Fitting a minibinder to a helical face of a Halomonas protein

A protein face built from greasy side chains and interrupted by polar ones poses two problems for a binder. Burying hydrophobic surface pays only when the shapes fit, and covering a polar group costs energy unless it finds a partner to replace the water it loses. Here that face is a largely helical site on a Halomonas protein annotated as a phosphopantetheinyl transferase (holo-ACP synthase).

The target sequence is: MTKTATAKTGEQFASMFVTPLRAYGALNLETAEKLVAAQFGVAESLSEATLAQARSWLSVKGVEDFQKALDGQQQTMKSLGERMKSDAETLMSLGQDYVQKSQKLVEGQMKAAGTS

The starting binder, a 74-residue minibinder with two helices, is: HEEEEGGRERRKRRLITLLTVAILVHRLPISVSRRMARENPGNPRVRRAARETIRFNSELIRILRRILRRVRSA

Predicted complex (target, then binder):
């Protein structure tokens, strides 16, 4: 009885505090790294697309050149928007997965602590 | 590790530079659009395209400035 209760208390402590901290910490770090990388990737892609278009804008002499630069910018922004949409969907999926996994971890720890 | 900290700080500085340059470069379509509207006062298509271009690039600049603030605070 006493040894069993002491061992169960130790397992409950590990289940309540140590295991979730390790799992939550690793999940948090991976998700944070992916969010930061995706945010920097979008910003970097936008910046690179803008610089690639700069030559077109600098070459505008008349209306025809103006139309060509507009068409080029619209094409570039369309491609970038599709890339940003794909990255945003990835970020949303990671966030939903993180929330779901965190909820299950908390629920599991509460069940372990309250099973008796 | 100091090496990972140094690498992260270097990437941050590079991104700040890229964003700053991109904000400046997005002023090119705005400046060109103002010139084209000025040089083509009797052309409603050019004036409309110029207004739309100014609005679009102004919005991009606002977005880029918001991102730059977040990068600087990170």
């Amino acid at each position: 009885m006493t040894k069993t209760a002491t061992a169960k208390t130790g397992e409950q402590f590990a289940s309540m505090f140590v295991t979730p901290l390790r799992a939550y910490g690793a999940l948090n770090l991976e998700t944070a790294e992916k969010l930061v990388a995706a945010q920097f990737g979008v910003a970097e892609s936008l910046s690179e697309a803008t610089l690639a278009q700069a030559r077109s804008w600098l070459s505008v002499k008349g209306v025809e050149d103006f139309q060509k630069a507009l068409d080029g910018q619209q094409q570039t922004m369309k491609s970038l928007g599709e890339r940003m949409k794909s990255d945003a969907e990835t970020l949303m999926s990671l966030g939903q997965d993180y929330v779901q996994k965190s909820q299950k971890l908390v629920e599991g720890q509460m069940k372990a602590a309250g099973t008796s | 590790h100091e090496e990972e900290e140094g690498g992260r700080e270097r990437r941050k500085r590079r991104l700040i530079t890229l964003l700053t340059v991109a904000i400046l470069v997005h002023r090119l379509p705005i400046s060109v659009s103002r010139r084209m509207a000025r040089e083509n006062p009797g052309n409603p298509r050019v004036r409309r395209a110029a207004r739309e271009t100014i609005r679009f690039n102004s919005e991009l600049i606002r977005i880029l400035r918001r991102i730059l603030r977040r990068v600087r605070s990170a």

All structures and binding effects here are computed, not measured, and could be mistaken. Each design modifies the best one so far, the incumbent.

At the outset, the binder's first helix runs from the target's Phe40 and Glu44, past Thr50 and Leu51, to a hydrophobic cluster of Trp57, Val60 and Phe66. Its second helix returns along the target's Leu70, Gln73 and Met77. In each change below, the residue replaced is the binder's.

The first design changes valine 32 to phenylalanine, and predicted binding is worse than the incumbent's. Val32, on the first helix, nestles against the target's Trp57, Val60 and Phe66. The variant has no reliable modelled placement, so it is only an inference that the ring is too large for this spot.

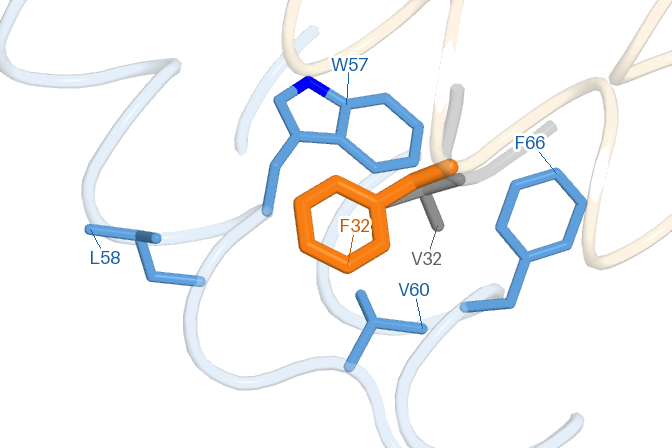
Valine 32 to phenylalanine beside the target's Trp57, Val60 and Phe66, with the old side chain gray, the new one orange and target residues blue. The close-ups each come from a single predicted structure, whose polar contacts are dashed; the text counts only contacts that most of the models share.

Engineered into the second helix, alanine 50 to isoleucine and threonine 53 to isoleucine are predicted to loosen binding. Ala50 grazes the target's Phe66, while Thr53 rests on its Trp57 and Leu70. Extra hydrocarbon would seem to suit such neighbors, but the complex becomes uncertain, perhaps for lack of room.

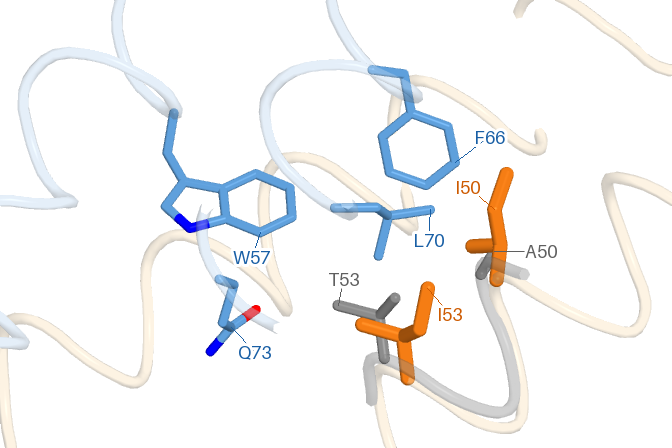
Isoleucines 50 and 53, overlaid on the earlier pose, near the target's Trp57, Phe66 and Leu70.

Swap in alanine 50 to isoleucine with threonine 53 to tryptophan, and the binder is expected to end up weaker. Again no dependable arrangement emerges. Crowding is plausible, but both designs share Ile50, so position 53 cannot be blamed alone.

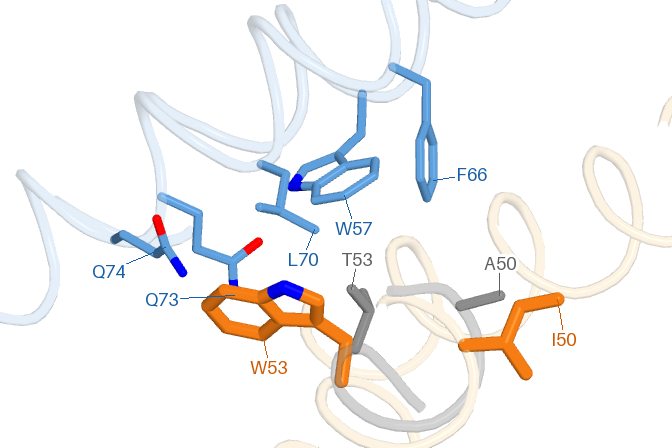
Isoleucine 50 and tryptophan 53 with the target's Trp57, Phe66 and Leu70.

Applied together, serine 33 to isoleucine, alanine 49 to tryptophan, asparagine 57 to glutamine and isoleucine 67 to phenylalanine disfavor predicted binding. In the incumbent, Ser33 lies against the target's Phe66 and Asn57 hydrogen-bonds to its Gln73, while Ala49 skims Phe66 and Leu70 and Ile67 skims Ala43. All four grow, and with the resulting placement in doubt, none can be singled out.

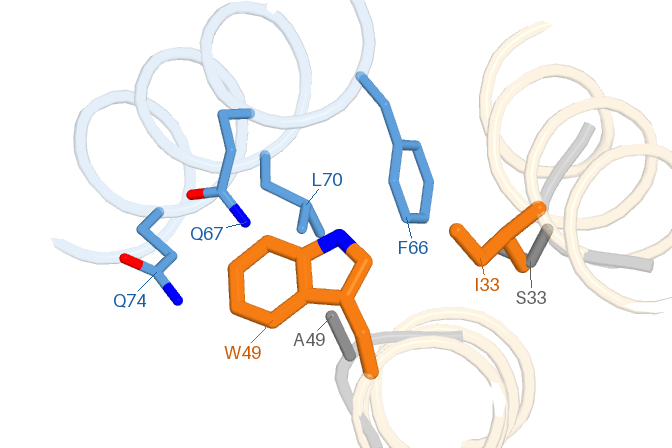
Tryptophan 49 and isoleucine 33, overlaid on the earlier pose, near the target's Phe66 and Leu70.

After leucine 60 to lysine, computed binding is on par with the incumbent's. Leu60 covers the target's Met77, whereas the charged lysine finds no lasting partner. The binder shifts and loses contacts with the target's Phe40, Ser47 and Thr50, losses that leave the tie unexplained. The change is not kept.

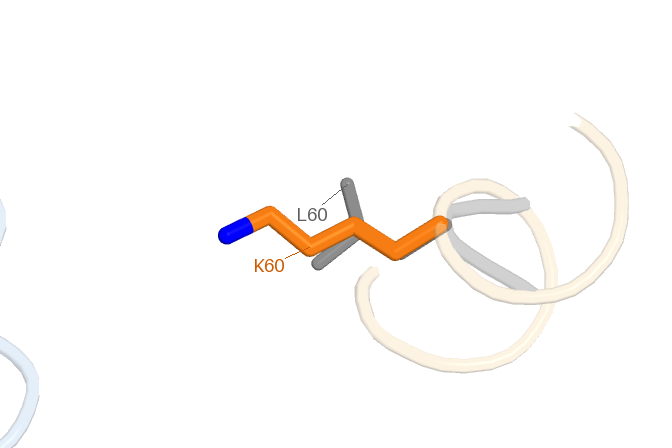
Leucine 60 to lysine, with the old binder overlaid on the new pose and no target residue near enough to draw.

Introducing leucine 19 to tryptophan and serine 33 to tyrosine loosens binding in the prediction. Leu19 only brushes the target's Ala43 and Ser47, and Ser33 already meets Phe66. The model cannot settle where the variant sits, and either new ring might be holding the helices apart.

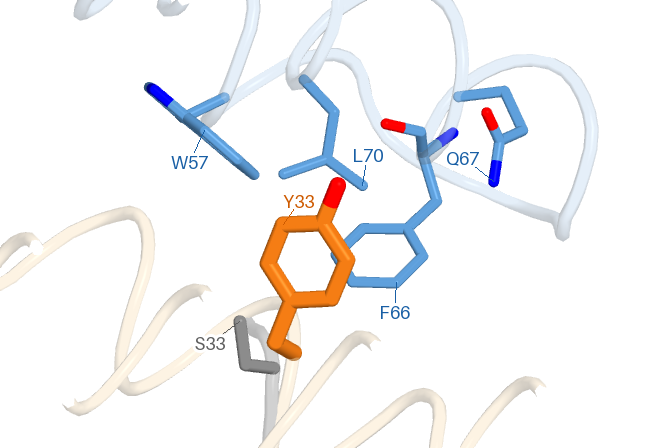
Serine 33 to tyrosine, overlaid on the earlier pose, near the target's Trp57, Phe66 and Leu70.

Swap in leucine 15 to threonine and methionine 36 to isoleucine, and the binder is expected to bind much like the incumbent. Thr15 gives up the target's Ala43 but keeps Phe40 and hydrogen-bonds to Glu44, while the binder's Arg11 gains a salt bridge to that same glutamate. The shorter Ile36 retains the target's Val60, Gly62 and Phe66 but no longer reaches Val63. Gains and losses may cancel, and neither change is adopted here.

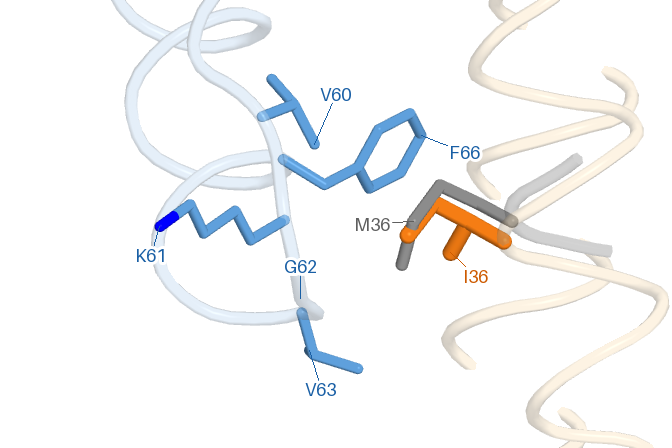
Methionine 36 to isoleucine beside the target's Val60, Gly62, Val63 and Phe66.

Applied to the incumbent, valine 46 to isoleucine and phenylalanine 56 to arginine are roughly neutral for predicted binding. Ile46 adds the target's Phe66 to an existing contact with Val63. Arg56 abandons the ring's packing against the target's Gln73 and Met77 and merely grazes Gln74. This looks like another even trade, and the starting design stays.

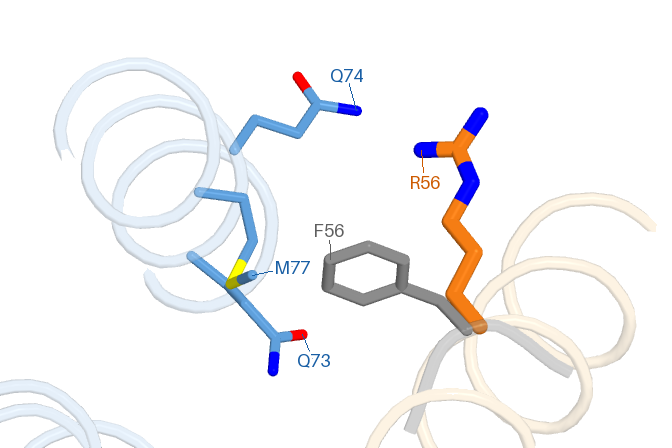
Phenylalanine 56 to arginine near the target's Gln73, Gln74 and Met77.

With threonine 53 to serine alone, modelled binding is better than the incumbent's. Removing a methyl group reduces packing on the target's Trp57 and Leu70 to a light touch. Less contact is not an obvious advantage, but relief of crowding would fit both this result and the designs with isoleucine or tryptophan here. Ser53 is carried forward.

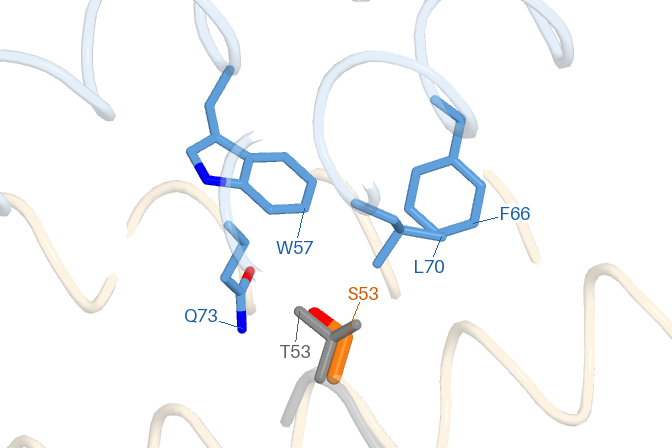
Threonine 53 to serine beside the target's Trp57 and Leu70.

Engineered into this new incumbent, leucine 19 to tyrosine and alanine 74 to leucine are predicted to tighten binding. Tyr19 reaches the target's Leu46, as does the binder's Ala22, and its Leu18 settles onto Ala43 and Ser47, although Val71 loses Phe40. Leu74, at the binder's tip, makes no consistent contact. Better packing along the first helix may be responsible, but the changes are not tested separately. Both are kept.

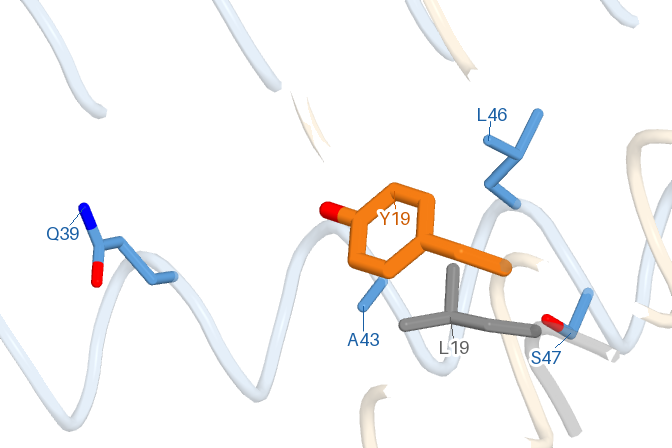
Leucine 19 to tyrosine near the target's Ala43, Leu46 and Ser47.

Swap in tyrosine 19 to phenylalanine, glutamate 39 to lysine, arginine 45 to serine and leucine 64 to arginine, and the result is a weaker predicted binder. Phe19 lies on the target's Ala43 instead of Leu46, and Arg64 exchanges a faint contact with Leu46 for a hydrogen bond to Thr50. Lys39 and Ser45 make no stable contact. The binder also loses packing from Ala22 to Leu46 and from Leu60 to Met77, which may outweigh the new bond.

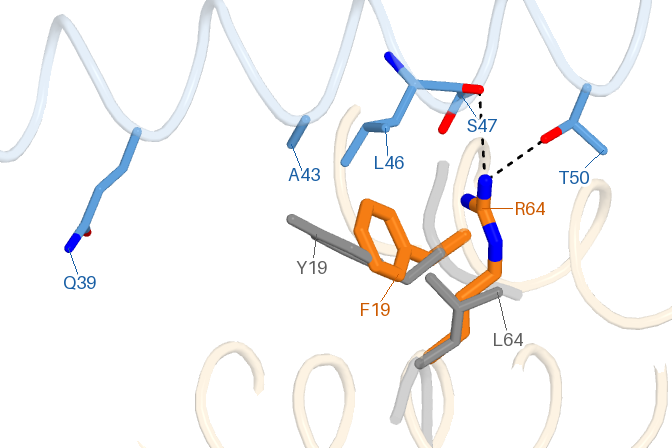
Phenylalanine 19 and arginine 64 with the target's Ala43, Leu46 and Thr50.

Applied to the incumbent, leucine 28 to phenylalanine and valine 32 to alanine disfavor computed binding. Phe28 touches the same target residues as the leucine, Ala54 and Leu58, while Ala32 keeps Trp57 but falls short of Val60. An underfilled hydrophobic cluster is a reasonable suspect, though the ring could contribute.

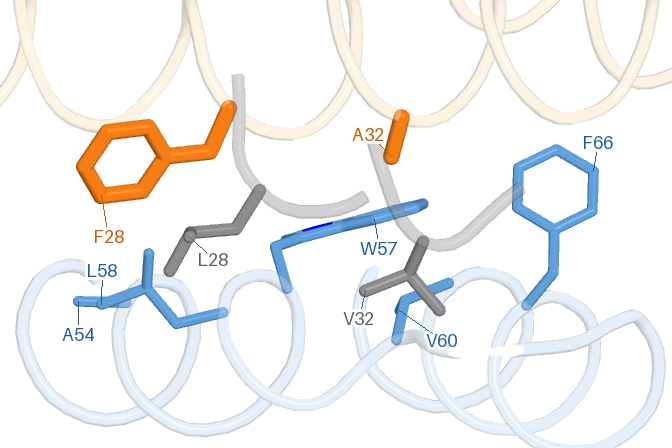
Phenylalanine 28 and alanine 32 with the target's Ala54, Trp57, Leu58 and Val60.

After valine 25 to alanine and valine 32 to leucine, predicted binding about matches the incumbent's. Leu32 holds both the target's Trp57 and Val60, suggesting that a medium aliphatic side chain is enough. Ala25 loses the target's Thr50 and hardly reaches Ala54, but the binder shifts and gains contacts at Phe40 and Glu44, perhaps compensating. Neither change is kept.

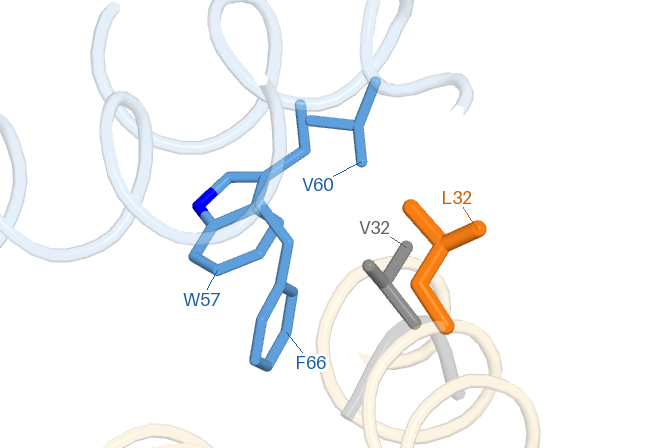
Valine 32 to leucine beside the target's Trp57, Val60 and Phe66.

Engineered into the current incumbent, valine 32 to phenylalanine is predicted to loosen binding sharply. The valine's fit against the target's Trp57 and Val60 gives way to an unresolved complex. A setback in two backgrounds strengthens the inference that this position has a size limit.

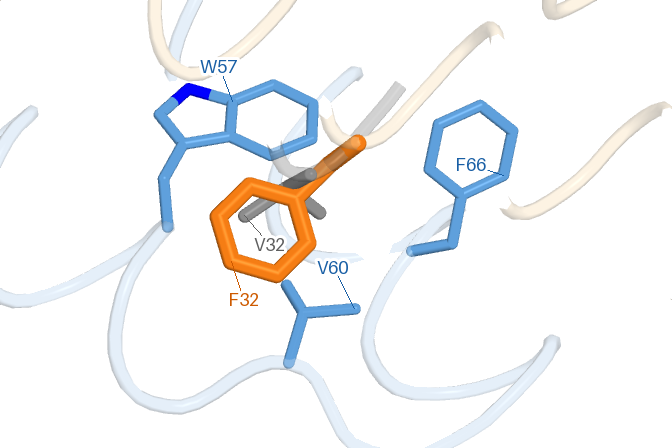
Valine 32 to phenylalanine with the target's Trp57, Val60 and Phe66.

Swap in valine 21 to glycine and histidine 26 to leucine, and the binder is expected to be stronger. In this background, position 21 has no regular contact before or after. His26 hydrogen-bonds to the target's Gln73, whereas Leu26 packs against Thr50, whose methyl group suits a hydrocarbon neighbor. The binder's Arg14 also gains the target's Phe40, while contacts with Ala54 and Gln73 are lost elsewhere. The contacts do not clearly explain the gain, but both changes go forward.

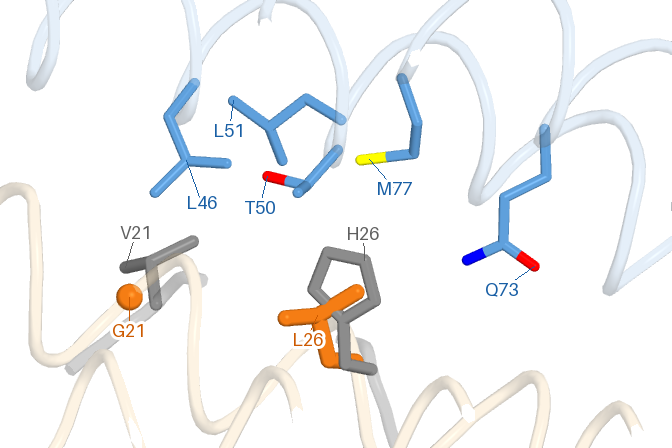
Leucine 26 and glycine 21 near the target's Thr50, Leu51 and Gln73.

Applied together, leucine 15 to threonine, tyrosine 19 to leucine, proline 29 to alanine and valine 71 to isoleucine favor predicted binding. The binder shifts, with Thr15 leaving the target's Gln39, keeping Phe40 and hydrogen-bonding to Glu44. The restored Leu19 packs against Ala43 and Ser47, releasing Leu46. Ala29 still meets the target's Trp57 and, unlike proline, can donate a helical backbone hydrogen bond. Ile71 goes from grazing Gln39 to covering Phe40 and Ala43. The binder's Arg11 now pairs with Glu44, and its Arg14 moves from Glu44 to Glu48. All four changes are kept, and none earns sole credit, especially as Thr15 appeared earlier in a tie.

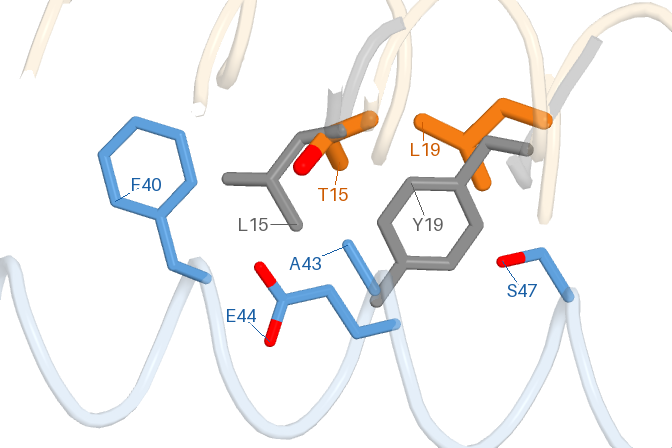
Threonine 15 and leucine 19 with the target's Phe40, Ala43, Glu44 and Ser47, the old binder overlaid on the new pose.

This design is the best overall, with a confidently modelled interface and predicted binding far better than the start's. Its sequence is: HEEEEGGRERRKRRTITLLTGAILVLRLAISVSRRMARENPGNPRVRRAARESIRFNSELIRILRRILRRIRSL

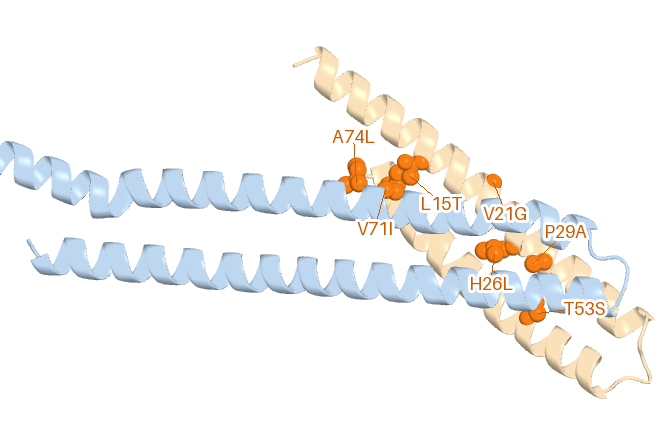
The final complex, with the target pale blue, the binder pale orange and side chains that differ from the start as orange spheres.

For this target, the predictions favor close-fitting side chains of modest size. The target's Trp57, Leu58, Val60 and Phe66 are covered by the binder's Leu28, Ala29, Val32, Ser33 and Met36. Position 32 appears to want a medium aliphatic residue, and nearby 53 does best with serine. In the middle, the binder's Leu18, Leu19, Ala22, Val25 and Leu26 supply hydrocarbon along the target's Ala43 to Ala54, while Phe56 and Leu60 cover Met77 and Asn57 bonds to Gln73.

At the other end, the favored design surrounds the target's Phe40 with Thr15, Ile71, Leu74 and the long side chains of Arg11 and Lys12. It answers the target's Glu44 and Glu48 with arginines at 11 and 14 and the hydroxyl of Thr15. The predictions argue against phenylalanine at 32 and, less firmly because those changes came in groups, against alanine at 32 or added bulk at 33, 49, 50 and 53.